# Tuning a minibinder against a DUF4864 protein

The target is a DUF4864 domain-containing protein from Paracoccaceae, or possibly one domain of it: MKQIILAILIVVGMSARDANADEARNMAVENVITRQIEAFRADDVERAFEFASPTIQRIFRNPQVFGHMVQHGYPMVWRAGDVEFLELRMVDGQLKQKVGIRDTTGDTHLLDYHMIKQDGTWKINGVELLKLPGMAV

The starting design is an 89-residue minibinder: MKVEVDFGDLELSEEEREKIEDRVEEIAEIVAEAKRDEIEEGPDGLTFTIKIEKVSPVDGGYLVKVKEAKLKSGGLVISITLPFFLVPQ

A model of the two together, with the target as the first chain:
């Protein structure tokens, strides 16, 4: 009984530590994406722009141009309905978060958020629109 | 650096083509700087290539939808994720 209790504590301690590390990373990435989406909903393009990587900020120059691009190129992100975080994986040294977003018409879009870590903070370095499996003409 | 813009079969005015090309030249320099640790300029220099899928008028300019963007040096090729950009009027 004493040895069984000790073995259980060791397993629980290791699992709790690993789960906390994975959960902290996953939450940090999800939090960045969620906060940018919330900023768009609030018409706060200045705040939304802060979550973009330095490269994206240079390409789009300022929050107003960035927000205008998102409004027209990514309307499902500009006014997102339900957001579902899917697979998070490393691809060629870049962390990618797959996200399902339901738009205001009820249609579902699949996106791939390309994440980089800059000075200890996760930033969005690109968003790729993906085709849904089984969507054919 | 060489910048190659492929408009495909799009019917664009000369003014539209020039504005998009100027914007792409700016973007190419930014991308090359961002990727300097991943791809080095070889003896033939860097080439940024971009294929344009669609150009749509929007408030304040044009929304450009990108089919493909690549940064090349010799035999090395990096794909660039840039599905959209704006060209202001």
């Amino acid at each position: 009984m004493k040895q069984i209790i000790l073995a259980i504590l060791i397993v629980v301690g290791m699992s709790a530590r690993d789960a906390n590390a994975d959960e902290a990373r996953n939450m940090a990435v999800e939090n960045v994406i969620t906060r940018q989406i919330e900023a768009f909903r609030a018409d706060d393009v200045e705040r939304a722009f802060e979550f973009a990587s330095p490269t994206i900020q240079r390409i789009f120059r300022n929050p107003q141009v960035f927000g205008h691009m998102v409004q027209h190129g990514y309307p499902m992100v500009w006014r997102a309905g339900d957001v579902e975080f899917l697979e998070l994986r490393m691809v060629d040294g870049q962390l990618k978060q797959k996200v399902g977003i339901r738009d205001t018409t009820g249609d579902t879009h699949l996106l791939d958020y390309h994440m980089i870590k800059q000075d200890g903070t996760w930033k969005i370095n690109g968003v790729e629109l993906l085709k849904l499996p089984g969507m054919a003409v | 650096m060489k910048v190659e813009v492929d408009f495909g079969d799009l019917e664009l005015s000369e003014e539209e083509r020039e504005k998009i090309e100027d914007r792409v030249e700016e973007i190419a320099e930014i991308v090359a700087e961002a990727k300097r640790d991943e791809i080095e300029e070889g003896p033939d220099g860097l080439t940024f290539t971009i294929k344009i899928e669609k150009v749509s008028p929007v408030d304040g300019g044009y929304l450009v939808k990108v089919k493909e963007a690549k940064l090349k040096s010799g035999g090395l090729v990096i794909s660039i994720t840039l599905p959209f950009f704006l060209v202001p009027q």

The target site has a helical part (T55, R58, I59, F60, V65, H68, M69, H72, G73), loop residues R61 and Y74, and a strand part (Q94, H114, N125, G126, V127, L129). All structures and binding effects here are computed, not measured. Each candidate is built from the current lead, the best design so far, and compared with it. Changes always refer to binder residues.

## The first helix, the 81–86 stretch and the loop at 59

If the binder takes on R23→L + F84→L, its engagement with the target will likely be impaired. Leucine 23, in the first helix, gives up arginine's hydrogen bond to the backbone of target I59 but also removes a positive charge near target R61. In strand 5, leucine 84 keeps target M69, G73 and Y74 but loses L129, while binder L86 loses M69. Neither change can be blamed separately, and both are dropped.

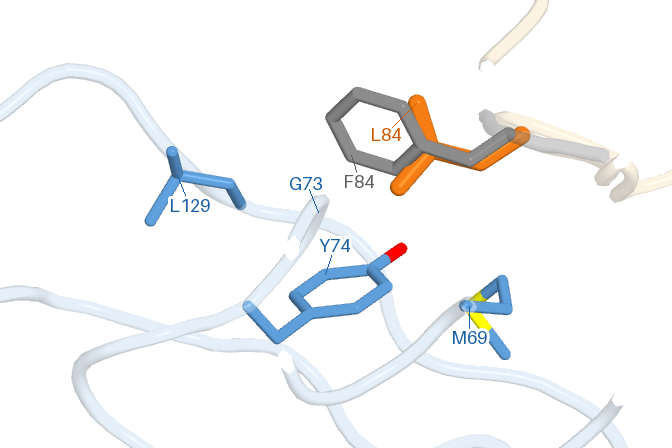
F84→L beside target M69, G73, Y74 and L129, with the old side chain gray, the new one orange and target residues blue. Dashes in these pictures mark polar contacts in a single prediction; a bond that most other predictions lack is treated as absent in the text.

With T81→P in place, the binder is predicted to bind worse. This loop residue keeps target H114 and adds G126, so the contacts do not explain the decline. Threonine stays.

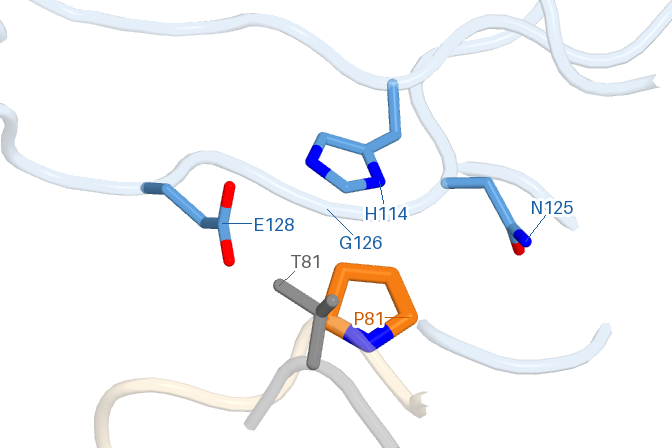
T81→P near target H114, N125, G126 and E128.

F84→Y probably makes no difference to predicted binding. Tyrosine preserves the aromatic ring against target M69, G73 and Y74 but loses L129, suggesting that this last contact is dispensable. The lead keeps phenylalanine.

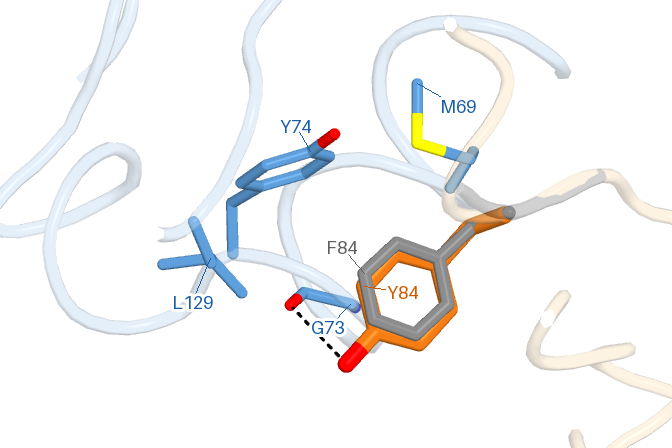
F84→Y with target M69, G73, Y74 and L129.

For D59→E, the computed effect is neutral. This binder loop residue hydrogen-bonds to target H68 through its backbone, which a longer side chain need not disturb. Aspartate remains.

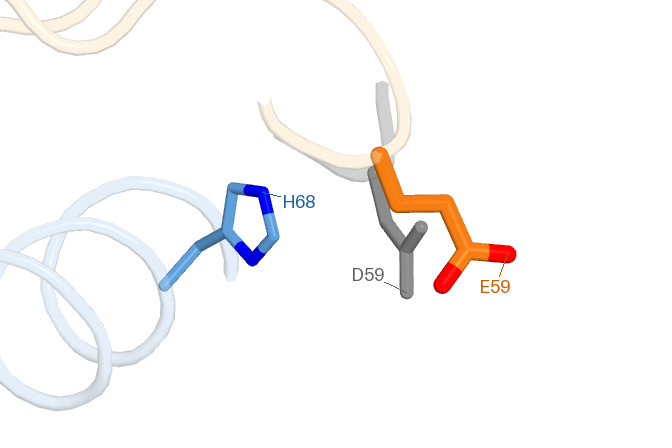
D59→E next to target H68.

## Facing the target's helices

Engineered into the current lead, I30→F + L63→V sharply loosens predicted binding. Binder I30, in the first helix, normally rests against target R58 and I59, and L63, in strand 3, against H72. The variant has no reliable placement on the target, so its new contacts cannot be read. The pair is discarded.

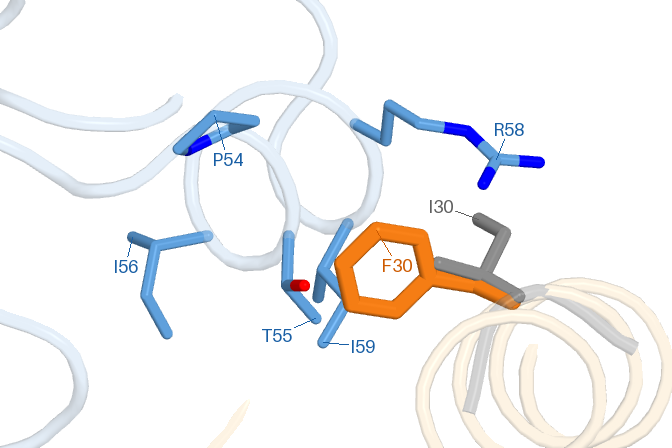
I30→F, laid onto the earlier design's pose, with target P54, T55, I56, R58 and I59.

Engagement by the I30→L variant is predicted to fall steeply, again leaving the binding arrangement uncertain. Leucine matches isoleucine in size and is similarly hydrophobic, but branches farther from the backbone. The fit against target R58 and I59 therefore seems to depend on shape, and isoleucine stays.

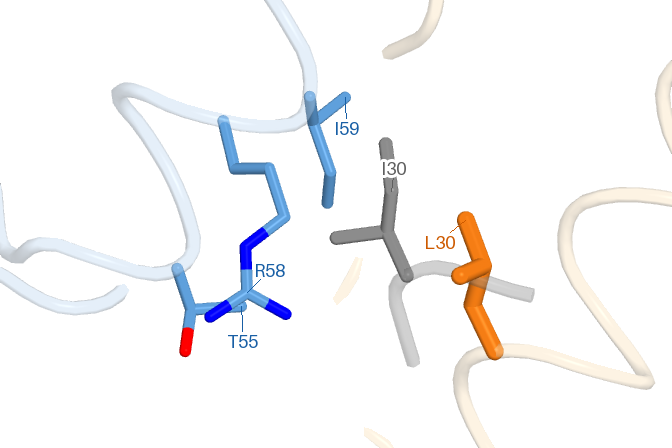
I30→L with target T55, R58 and I59.

If the binder takes on G61→Y, its engagement will likely be enhanced. Glycine in strand 3 makes no lasting target contact, whereas tyrosine lies against target V65 and H68. That added surface apparently outweighs the loss of binder D59's backbone hydrogen bond to H68. This candidate becomes the current lead.

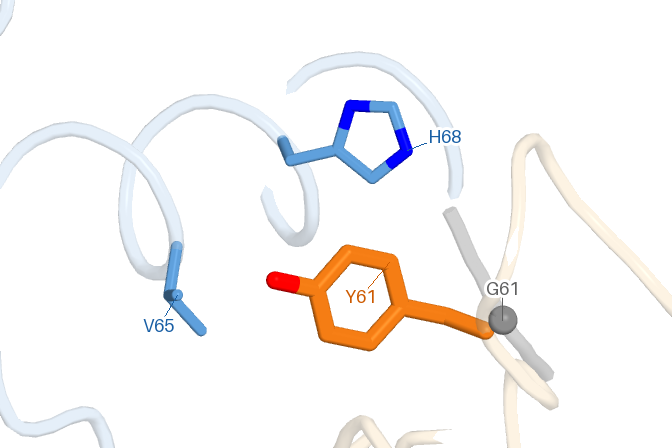
G61→Y with target V65 and H68.

With I27→V in place, the binder is expected to bind worse. Isoleucine in the first helix presses against target I59, while valine, one carbon shorter, only grazes it. Reduced hydrophobic contact is the likely cost, and the change is dropped.

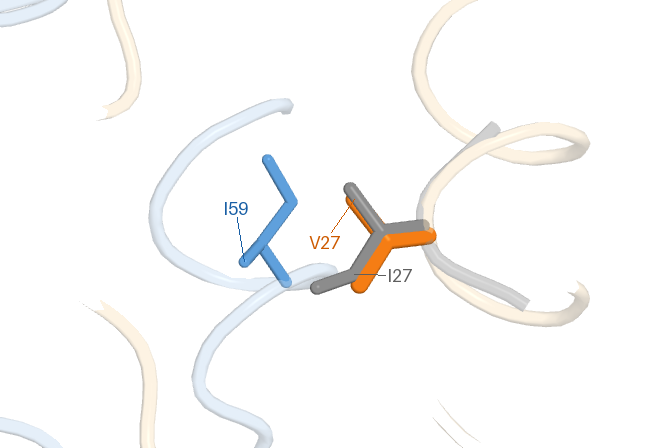
I27→V opposite target I59.

R23→M probably improves binding in the prediction. Methionine loses the hydrogen bond to target I59's backbone and only brushes R61, but no longer sets a positive charge beside it. Relief of repulsion is a plausible reason. Leucine removed the charge too, though its effect was entangled with F84→L. M23 joins Y61 in the lead.

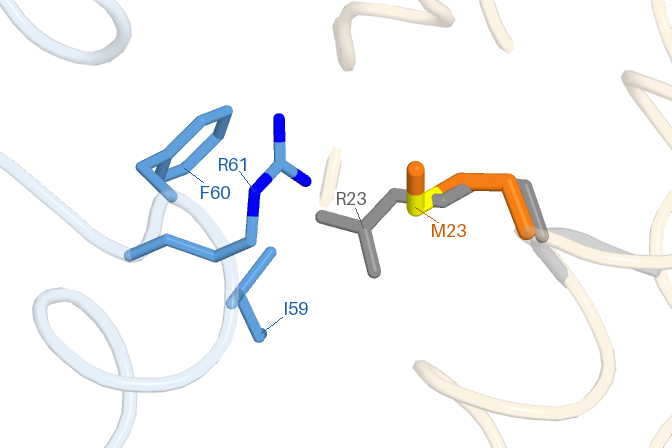
R23→M near target I59, F60 and R61.

## The 81–86 stretch and the helical face

For P83→F + L86→F, the computed effect is strongly unfavorable. Binder P83, in a loop, lightly touches target Y74 and V127, while L86, in strand 5, nestles against V65, H68 and M69. No dependable complex emerges with the two rings. Crowding is possible, but cannot be pinned on either, and both are dropped.

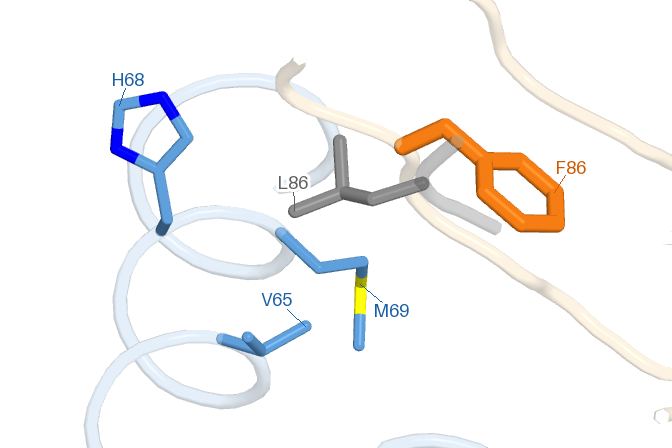
L86→F, laid onto the earlier design's pose, with target V65, H68 and M69.

Introduced into the lead that now carries M23 and Y61, T81→P greatly loosens predicted binding. Threonine here touches target H114 and E128; proline keeps only H114, and binder L82 loses target F60. Proline restricts the backbone and may shift the loop, which here is still followed by P83. The lead is unchanged.

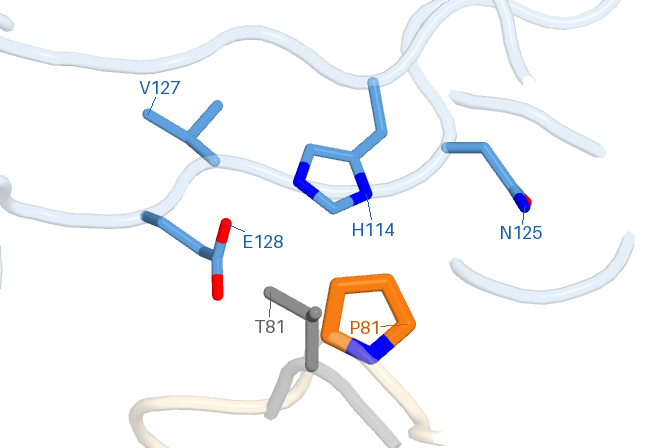
T81→P with target H114, N125, V127 and E128.

Engagement by the I30→Y + D59→H variant is predicted to drop sharply. In the lead, binder I30 meets target R58 and I59, and binder D59 rests on H68; the variant cannot be placed with confidence. This fits the earlier sensitivity at position 30, although histidine may contribute. Neither is kept.

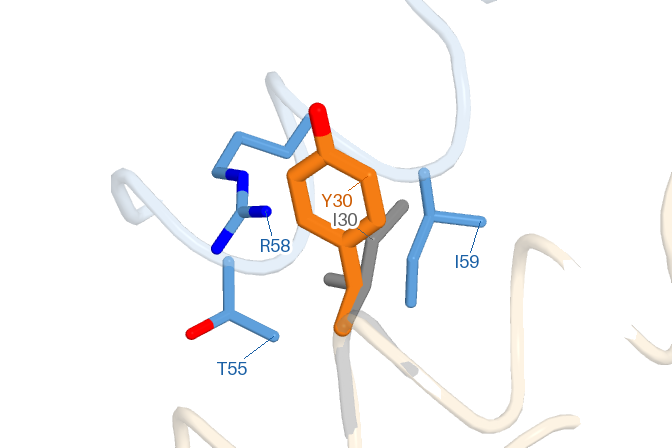
I30→Y, laid onto the earlier design's pose, with target T55, R58 and I59.

If the binder takes on Y61→A, its engagement will likely be severely impaired. Tyrosine covers target V65, whereas alanine just skims H68. Farther away, binder T81 loses E128, L82 loses F60 and F84 loses M69. The large side chain seems to help seat the whole binder, and it stays.

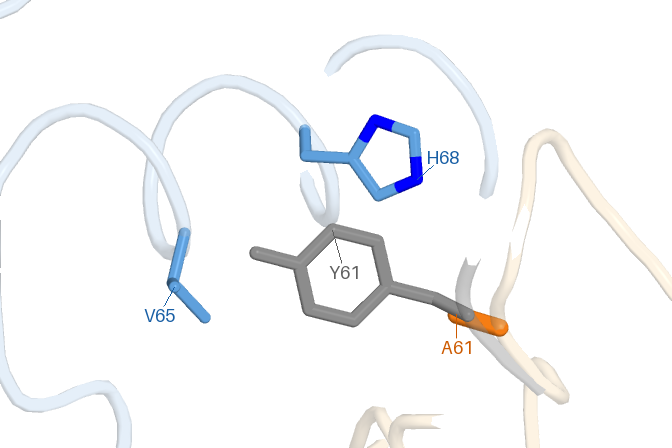
Y61→A with target V65 and H68.

With T81→P + P83→A in place, the binder is predicted to bind better. Proline 81 meets target H114 and G126 in place of H114 and E128. Alanine 83 touches Y74 and V127 as lightly as proline did, and binder L82 loses its close contacts with I59 and F60.

These contacts do not explain the gain, but a comparison helps: T81→P alone fared far worse on this same lead, so A83 makes the difference when P81 is present. Perhaps it frees a loop that two nearby prolines hold too stiffly. P83→A is untested alone, and the pair enters the lead together.

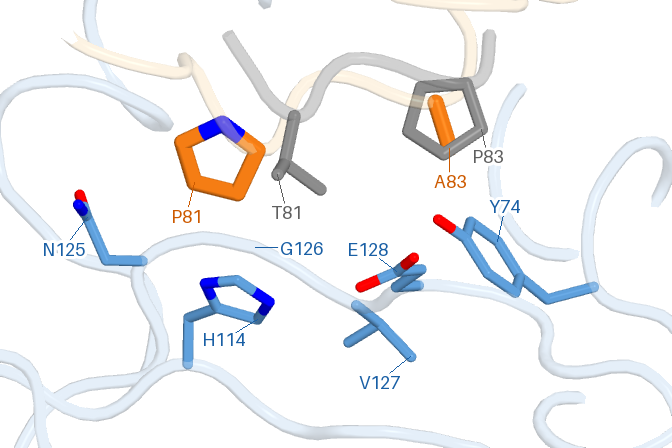
T81→P + P83→A with target Y74, H114, N125, G126, V127 and E128.

## Around target H72, R61, R58 and I59

L63→Y probably impairs binding severely, according to the prediction. Leucine in strand 3 sits against target H72, and with tyrosine no trustworthy arrangement is found. The larger, polar-tipped ring may not fit there. Leucine stays.

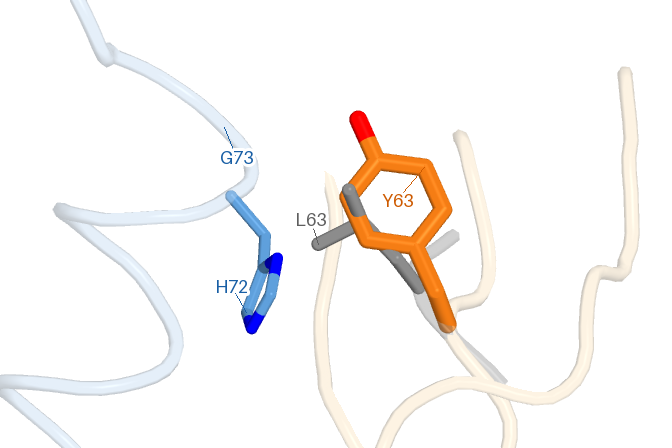
L63→Y by target H72 and G73.

For E26→D, the computed effect is neutral. Glutamate in the first helix forms a salt bridge with target R61, while the shorter aspartate holds no steady contact. The bridge evidently contributes little, and the lead keeps E26.

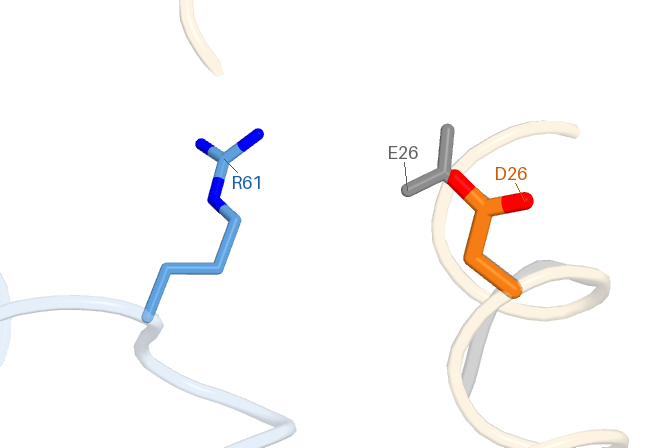
E26→D near target R61.

Engineered into the current lead, E33→D + P81→V preserves predicted binding. In the first helix, aspartate 33 turns a glancing contact with target R58 into a salt bridge. Valine 81 retains H114 and G126 and adds E128. More contacts bring no net gain, though opposing effects could cancel. Neither change is adopted.

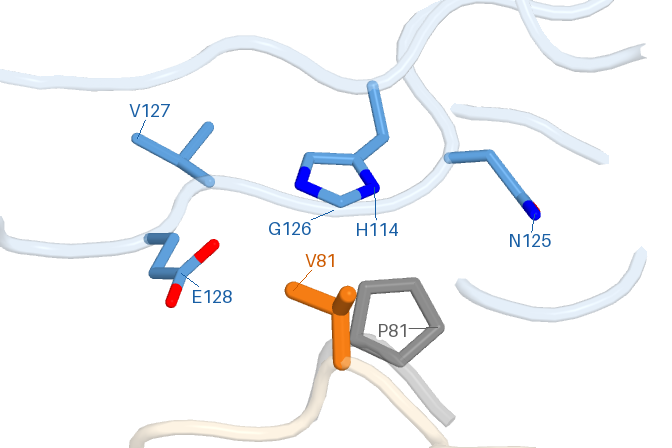
P81→V with target H114, N125, G126, V127 and E128.

Engagement by the I27→K variant is predicted to weaken greatly. Lysine still lies against target I59 and even hydrogen-bonds to its backbone. The likely problem is putting a charge where a hydrophobic side chain fits, with target R58 and R61 also positive. Isoleucine remains.

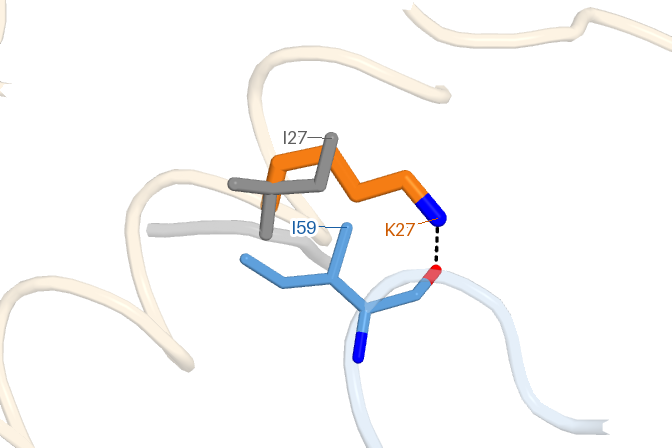
I27→K beside target I59.

If the binder takes on L82→F, its engagement will likely be impaired. This loop leucine only grazes target I59, and phenylalanine makes no consistent contact at all. So faint a lost contact hardly explains the result, and the change is dropped.

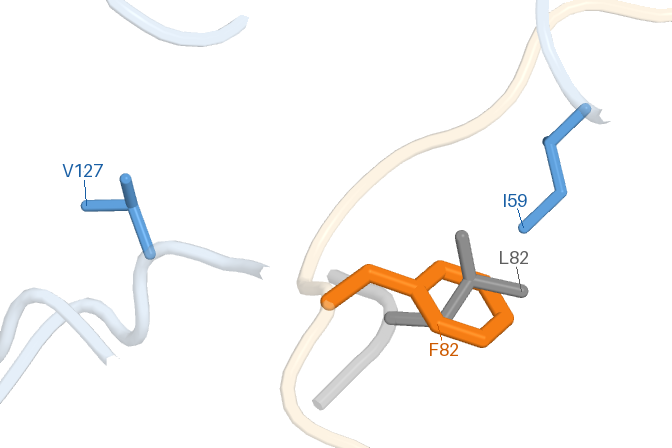
L82→F with target I59 and V127.

## The whole interface

The best design carries R23→M + G61→Y + T81→P + P83→A. It has a confidently modelled interface and is predicted to bind far better than the start.

Its sequence is: MKVEVDFGDLELSEEEREKIEDMVEEIAEIVAEAKRDEIEEGPDGLTFTIKIEKVSPVDGYYLVKVKEAKLKSGGLVISIPLAFFLVPQ

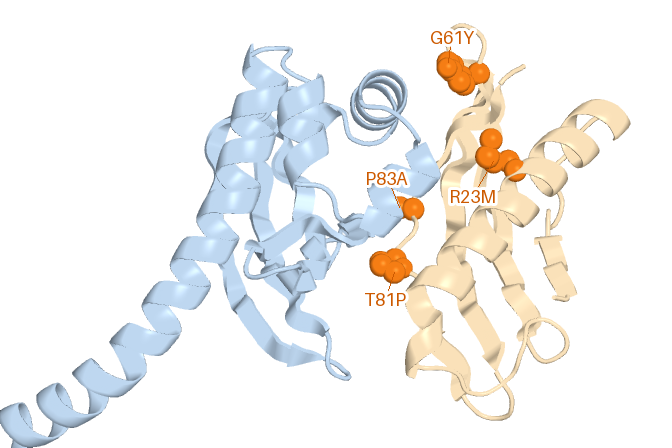
The final complex, with the target pale blue, the binder pale orange and side chains that differ from the start as orange spheres.

The predictions favor closely fitted hydrophobic side chains against this target's helices. In the binder's first helix, I27 and I30 cover target I59 and R58, with A34 against T55. Both positions favor isoleucine over every replacement tried. Position 23 favors uncharged methionine over arginine beside target R61.

On the binder's strands, position 61 favors a large tyrosine, which rests on target H68 in the final model. V58 and L63 meet H72, L86 covers V65, H68 and M69, and position 84 accepts phenylalanine or tyrosine against M69, G73 and Y74. Near target H114 and G126, proline at binder position 81 is favored only alongside A83.

The predictions argue against shortening or charging position 27, reshaping 30, shrinking 61, and putting the tested rings at 63 or 82. Neither losing the salt bridge at 26 nor gaining one at 33 (alongside P81→V) moves the outcome, so side-chain fit appears to matter more here than added charge pairs.